Side-chain replacements in a minibinder against CheC

The target was the CheY-P phosphatase CheC from Planctomycetota, a member of a bacterial chemotaxis protein family. The site was a mostly helical surface with flanking loops, combining nonpolar and polar side chains.

Target sequence: MSDNTHEHGVHLEILHQILSAATHEASAAMCRWTNGLITMSLDEVREIPLEAVSTEYDFGLDMLTMVVLTLNGEIGGSMILCFDEENGRDLAASLLCSKQRQTGDWTPLERSALCETGNILGCAYLNALTRLMSVDLVPSPPYFLQDYGASVLEQALMEQAALEDKVMICRTRFTRGDQELNWNVFFVPNSQMRQMMEDALHIDA

Starting minibinder, 79 residues: GDDDEDEDEDDIDDRFEEYKDRLRALIKNFDNPDELERLLDRIVDAREYLSGSGGVPEPQPYVVDDFMDQLIEELEKEA

This is the structural model for those sequences.
């Protein structure tokens, strides 16, 4: 009993270290993309039952603005970048050198600026994971959508839930200077990526 | 994918240079050329960081085509 509990705790901690290193690379890319304004840090890596996701992550009743992409290969996963609308509009305006936040429907250029932000983050995560795990990964083109965050996150997790008792979720938070933003990026590895990360760590142990 | 569908890094670099040339030509005719030059500089810097000049030895090639297409389309409407 104690050996099983100890080994499980060590696996989660080692996975946290790998994802923290990948988040550090993504933070550097984000910092460059936003001209020094935005940085990121890994908040948590968790394994929870799929049905607990809506309880653990309260997205409220409002629709969110999101950018979604996948990392594809023998292993991979999904990235989901979530904004409230106000912060998404402020980021788009800052990136596009606009003096004012836009209102009304999202313009194609605003959507593309947020998708490019997602692409930059995805590539930074991909580069770090490829180096750490010695595998080839290819990012999908990102896409912009507005939907309920719980629905999107649960859909991304369903493939893990079909194969595992619990799903793995990685959440990263954003800051502007000392101020925490109401943004999140979720990384949802597929089951093959989880297995490869665990196998690589056991080989070195 | 098949090996025949992998893009060559030289092809990606050539397309990016074409995008830069097209944007610089459009910027000359715009009301706020300095701001658009700074935007282009950030795109170049991000691409160089992610493609091999940044913190990784041999990254996957960074492709920015969709954003560049949309930016050029918007600037051409304004011209």
């Amino acid at each position: 009993m104690s050996d099983n509990t100890h080994e499980h705790g060590v696996h989660l901690e080692i996975l946290h270290q790998i994802l923290s290193a990948a988040t550090h690379e993504a933070s550097a890319a984000m910092c460059r993309w936003t001209n020094g304004l935005i940085t990121m840090s890994l908040d948590e890596v968790r394994e929870i039952p799929l049905e607990a996701v809506s309880t653990e992550y309260d997205f409220g009743l409002d629709m969110l603005t999101m950018v979604v992409l996948t990392l594809n290969g023998e292993i991979g996963g999904s990235m989901i970048l979530c904004f409230d609308e106000e912060n998404g509009r402020d980021l788009a305006a800052s990136l596009l050198c606009s003096k004012q936040r836009q209102t009304g429907d999202w313009t194609p250029l605003e959507r593309s600026a947020l998708c490019e932000t997602g692409n930059i983050l995805g590539c930074a995560y991909l580069n770090a994971l490829t180096r750490l795990m010695s595998v080839d990964l290819v990012p999908s083109p990102p896409y912009f959508l507005q939907d309920y965050g719980a629905s999107v996150l649960e859909q991304a997790l369903m493939e893990q839930a079909a194969l595992e008792d619990k799903v793995m979720i990685c959440r990263t938070r954003f800051t502007r200077g000392d101020q925490e933003l109401n943004w999140n990026v979720f990384f949802v590895p597929n089951s093959q990526m989880r297995q490869m990360m665990e196998d690589a760590l056991h080989i070195d142990a | 994918g098949d090996d025949d569908e992998d893009e060559d890094e030289d092809d990606i670099d050539d397309r990016f240079e074409e995008y830069k040339d097209r944007l610089r030509a459009l910027i000359k005719n715009f009301d706020n050329p300095d701001e658009l030059e700074r935007l282009l500089d950030r795109i170049v810097d991000a691409r160089e960081y992610l493609s091999g000049s940044g913190g990784v030895p041999e990254p996957q090639p960074y492709v920015v085509d969709d954003f560049m297409d949309q930016l050029i389309e918007e600037l051409e409407k304004e011209a």

All structures and outcomes here are model predictions, untested by experiment. Each variant was built on, and compared with, the best design so far, called the working design.

1. Versus the working design, the D45E, L71A variant was predicted to be a far weaker binder. Binder Asp45, in helix 2, had formed a salt bridge with target Arg32, while Leu71, in helix 3, had rested on target Leu109. Glutamate keeps the charge but reaches farther, and alanine removes most of a nonpolar side chain. No reliable binding mode emerged, and either replacement could have been responsible.

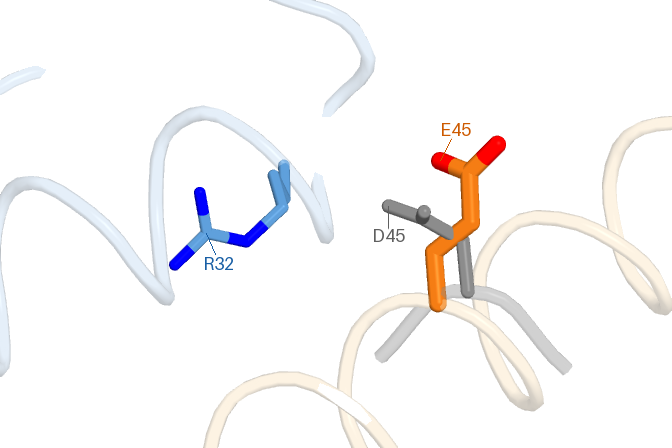
D45E beside target Arg32, with the old side chain gray, the new one orange and the target's residues blue. These views use one predicted model apiece and draw its polar contacts as dashes; the description keeps to bonds found in a majority of the models.

2. The binder bearing F67H was predicted to stick far less well than the working design. Binder Phe67, in helix 3, had lain against target Leu96, Ser112, Ala113 and Glu116. The histidine variant could not be placed with confidence, suggesting that a smaller, more polar ring suited this partly nonpolar patch poorly.

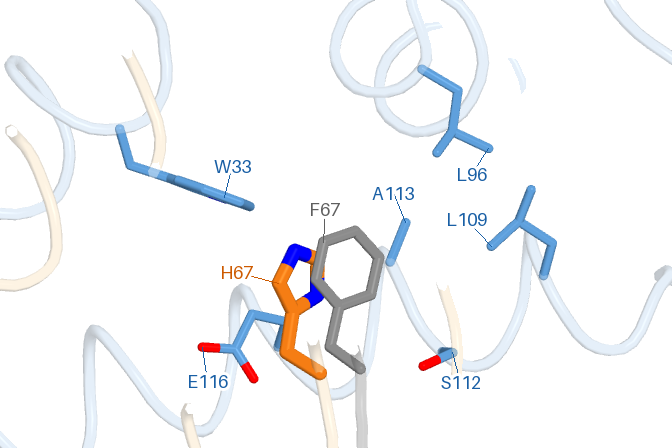
F67H, laid onto the earlier design's pose, among target Trp33, Leu96, Ala113 and Glu116.

3. The replacement F67W was predicted to underperform the working design by a large margin, and it left the binder's position uncertain. Tryptophan offers ample aromatic surface but is bulkier and carries a polar NH. Together with the histidine result, this suggested a need for phenylalanine's particular size and nonpolar character.

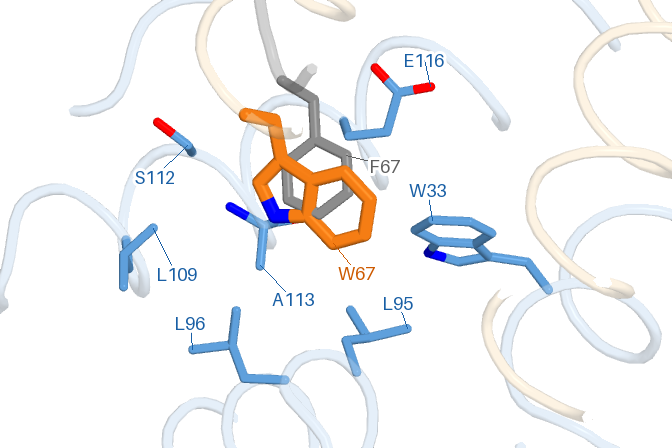
F67W near target Trp33, Leu95, Leu96 and Glu116.

4. Against the working design, the Y49F, F67S variant was computed to be a much weaker binder. Binder Tyr49, in helix 2, had covered target Ala28, Ala29 and Arg32. The replacements removed its hydroxyl and the whole ring at position 67, and no dependable complex resulted. The earlier variants made F67S the likelier cause, although Y49F was not tested alone.

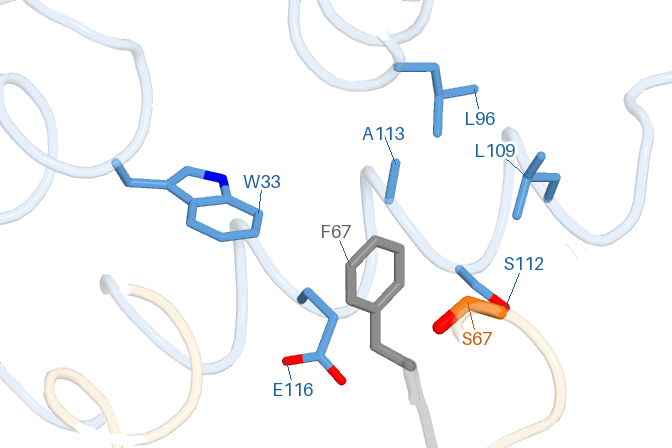
F67S facing target Leu96, Ser112, Ala113 and Glu116.

5. The binder bearing Y62Q and Q70E was expected to stick better than the working design. In helix 3, binder Tyr62 had hydrogen-bonded to target Glu116 and touched Asn119, Ile120 and Cys123, whereas Gln62 made no lasting contact. Position 70 shifted from target Leu109 and Ser112 to Pro108 and Leu109. Binder Val63 gained target Cys115 and Pro141, and binder Ala46 gained Ile120, while several other contacts disappeared. The interface may have resettled, but the contacts did not clearly explain the gain. Both replacements were carried forward.

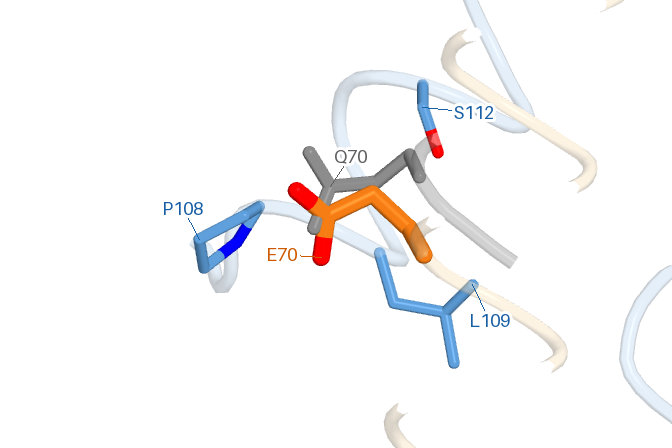
Q70E beside target Pro108, Leu109 and Ser112.

6. The replacement P57N was predicted to outperform the working design. Binder Pro57, in the loop between helices 2 and 3, had touched target Asn127 and Pro139, with a backbone hydrogen bond to Asn127. Asparagine kept that bond and added side-chain bonds to Asn127 and the backbone of target Leu137. Its amide probably helped by pairing with polar groups that proline's ring could not satisfy. P57N joined the working design.

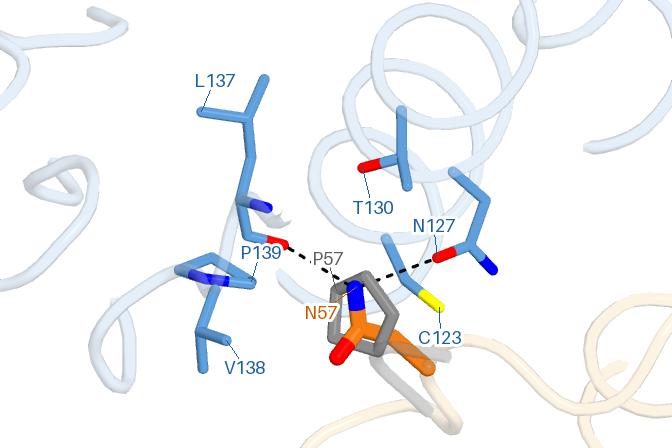
P57N near target Asn127, Leu137 and Pro139.

7. Versus the working design, the E35Y, R42F variant was modelled as a far weaker binder. In helix 2, binder Glu35 had touched target Cys97, and binder Arg42 had hydrogen-bonded to the backbone of target Trp33 while lying against Trp33 and Asn35. The variant had no trustworthy docked position. Phenylalanine cannot supply arginine's hydrogen bond, though the bulky tyrosine may also have mattered.

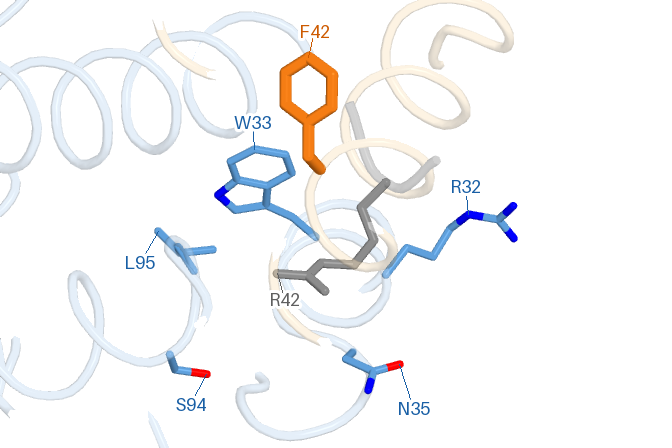
R42F, laid onto the earlier design's pose, near target Trp33, Asn35 and Ser94.

8. The binder bearing R42F and F67K was predicted to stick much worse than the working design, with no convincing binding mode. Besides removing the hydrogen-bonding group of binder Arg42, it put a charged lysine where Phe67 had met target Trp33, Leu96, Leu109, Ser112, Ala113 and Glu116. Burying a charge is usually costly, even with a glutamate nearby, but the two effects could not be separated.

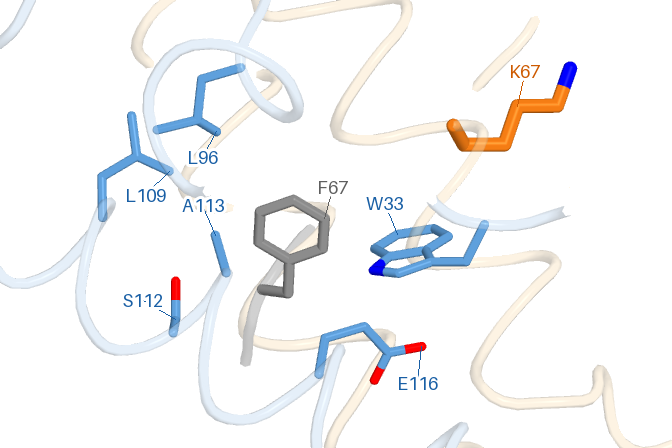
F67K, laid onto the earlier design's pose, among target Trp33, Leu96, Leu109 and Glu116.

9. The replacement Q60L fell far short of the working design in predicted binding. Binder Gln60, in the loop, had hydrogen-bonded to the backbone of target Pro139 and touched Pro141. Leucine kept a backbone bond to target Asn119 but merely leaned on Pro139, and binder Asn57 lost its backbone bond to target Asn127. Removing the amide probably loosened the loop's attachment.

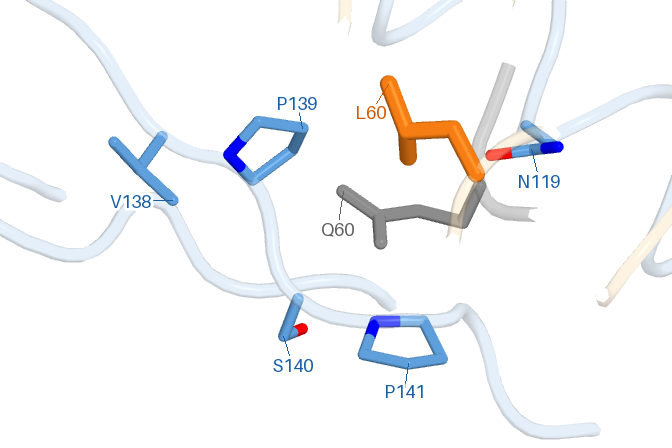
Q60L beside target Asn119, Pro139 and Pro141.

10. Against the working design, the L39F, Y49W variant was predicted to be a much weaker binder. In helix 2, binder Leu39 had only grazed target Leu95, Leu96 and Cys97, whereas phenylalanine settled against Leu95 and Cys97. Tryptophan at position 49 added target Ala28 to the contacts with Ala29 and Arg32. However, binder Arg42 lost its packing on target Trp33, and binder Ala46 left target Ile120. One or both larger rings may have displaced the helix.

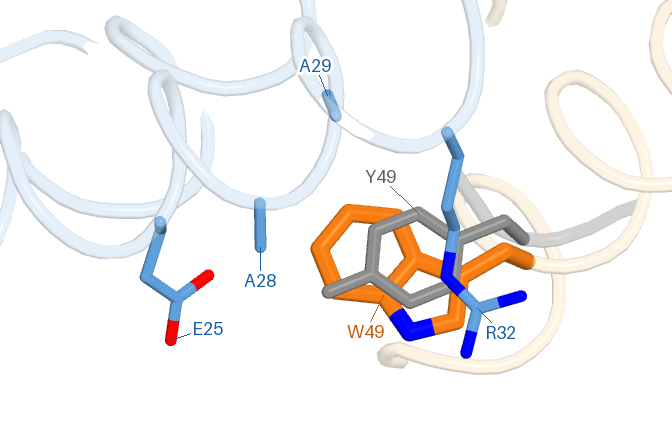
Y49W near target Glu25, Ala28, Ala29 and Arg32.

11. The binder bearing L50I and E74H was computed to stick better than the working design. In helix 2, binder Ile50 retained leucine's contacts with target Ile120 and Cys123 but lost Ala124. In helix 3, His74 touched target Leu109, as glutamate had. Elsewhere, binder Arg42 gained hydrogen bonds to target Ser94 and binder Leu39 reached target Cys97, although some packing was lost. The benefit may have been indirect and could not be assigned to either replacement. Both were kept.

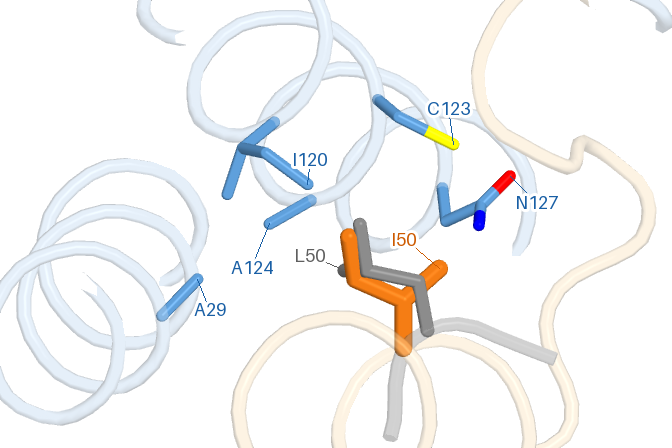
L50I beside target Ile120, Cys123 and Ala124.

12. The pair Q60N and V64T was predicted to underperform the working design. Binder Val64, in helix 3, had scarcely reached target Glu116 and Asn119, and threonine hydrogen-bonded to both. Asparagine at position 60, however, lost glutamine's bond to the backbone of target Pro139, as leucine had. The shorter side chain probably could not span the gap, though its effect was not isolated.

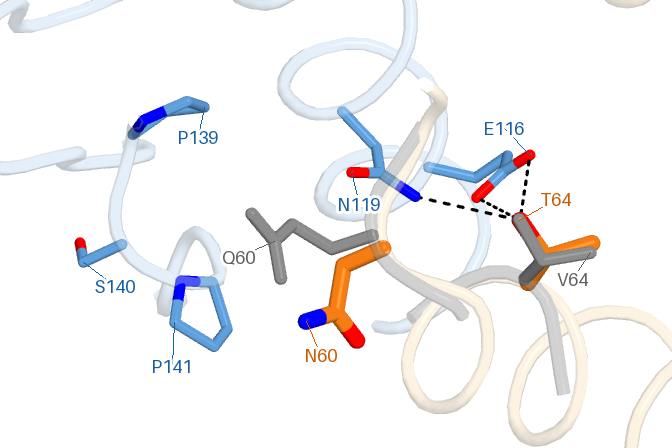
Q60N and V64T near target Glu116, Asn119, Pro139 and Pro141.

13. Versus the working design, the L36M, Q62S variant was expected to be a far weaker binder. Binder Leu36, in helix 2, had rested on target Cys97, and Gln62 had by then come to lie on target Pro141. Flexible methionine and short serine only brushed these partners. Binder Arg42 also lost a bond to target Ser94. Looser packing at either replaced position may have contributed.

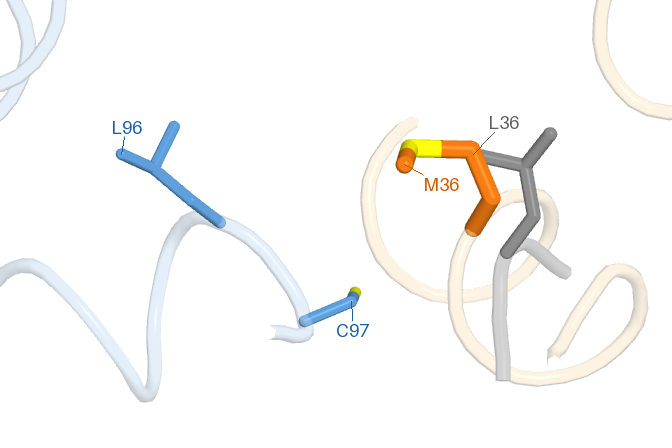
L36M beside target Leu96 and Cys97.

14. The binder bearing G54P and V64T was predicted to stick about as well as the working design, which was retained. Binder Gly54, in the loop, had made no persistent contact, whereas proline touched target Arg131 and formed a backbone hydrogen bond with it. Binder Thr64 again bonded to target Glu116 and Asn119. Such bonds may simply have replaced bonds to water. The result also pointed to Q60N as the likelier liability in variant 12.

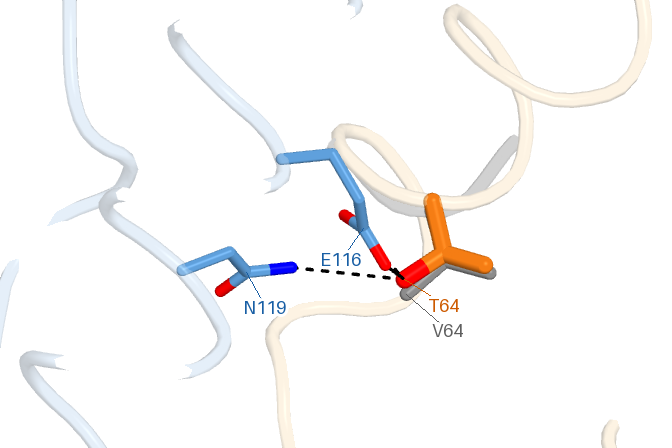
V64T beside target Glu116 and Asn119.

15. The replacement H74L trailed the working design widely in predicted binding. Both side chains touched target Leu109, so the local contact did not explain the drop. Farther away, binder Leu39 lost target Leu95 and Cys97, and binder Arg42 exchanged its bond to the backbone of target Ser94 for one to Leu95. Position 74 may have preferred a polar side chain, as both glutamate and histidine had been tolerated.

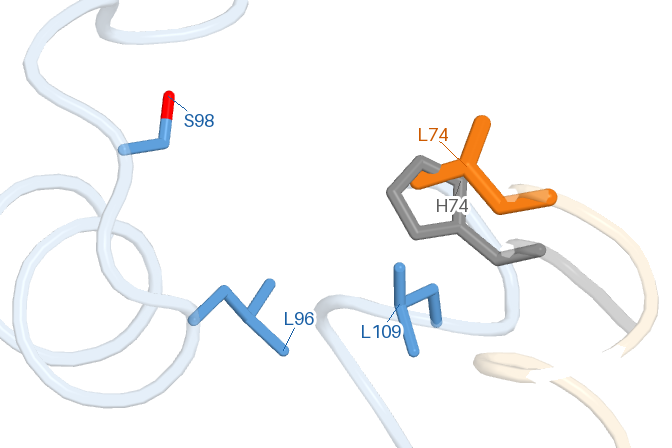
H74L near target Leu96, Ser98 and Leu109.

The best design overall was variant 11, carrying L50I, P57N, Y62Q, Q70E and E74H. It had a confidently modelled interface and was predicted to bind far better than the start.

Final sequence: GDDDEDEDEDDIDDRFEEYKDRLRALIKNFDNPDELERLLDRIVDAREYISGSGGVNEPQPQVVDDFMDELIEHLEKEA

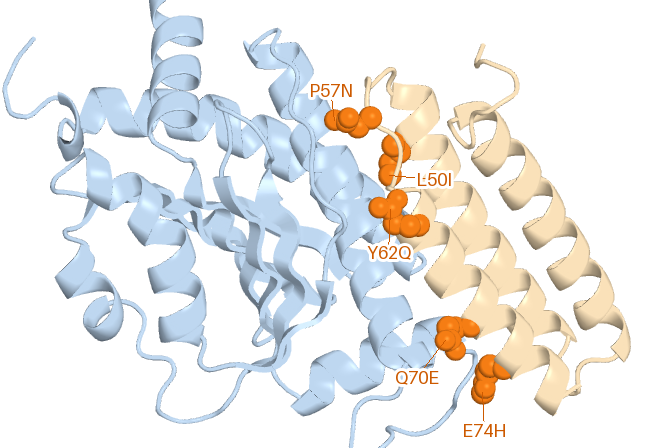
The final complex, with the target pale blue, the binder pale orange and side chains that differ from the start as orange spheres.

For this target, the predictions favored phenylalanine at binder position 67, against target Trp33, Ser112, Ala113 and Glu116. They also favored loop amides of suitable length: Asn57 for target Asn127 and Leu137, and Gln60 for the backbone of target Pro139. Polar His74 was preferred to leucine.

Evidence for the rest came from paired replacements and contacts. It supported binder Arg42 as a hydrogen-bond donor to target Trp33 and Ser94, with Asp45 and Tyr49 beside target Arg32. It also supported aliphatic side chains at binder positions 36, 39, 50 and 71, facing target Leu95, Leu96, Cys97, Ile120 and Cys123. The predictions argued against polar or larger residues at position 67, leucine at 60 or 74 and, less certainly, extra aromatic bulk along helix 2. Added contacts alone did not guarantee better predicted binding.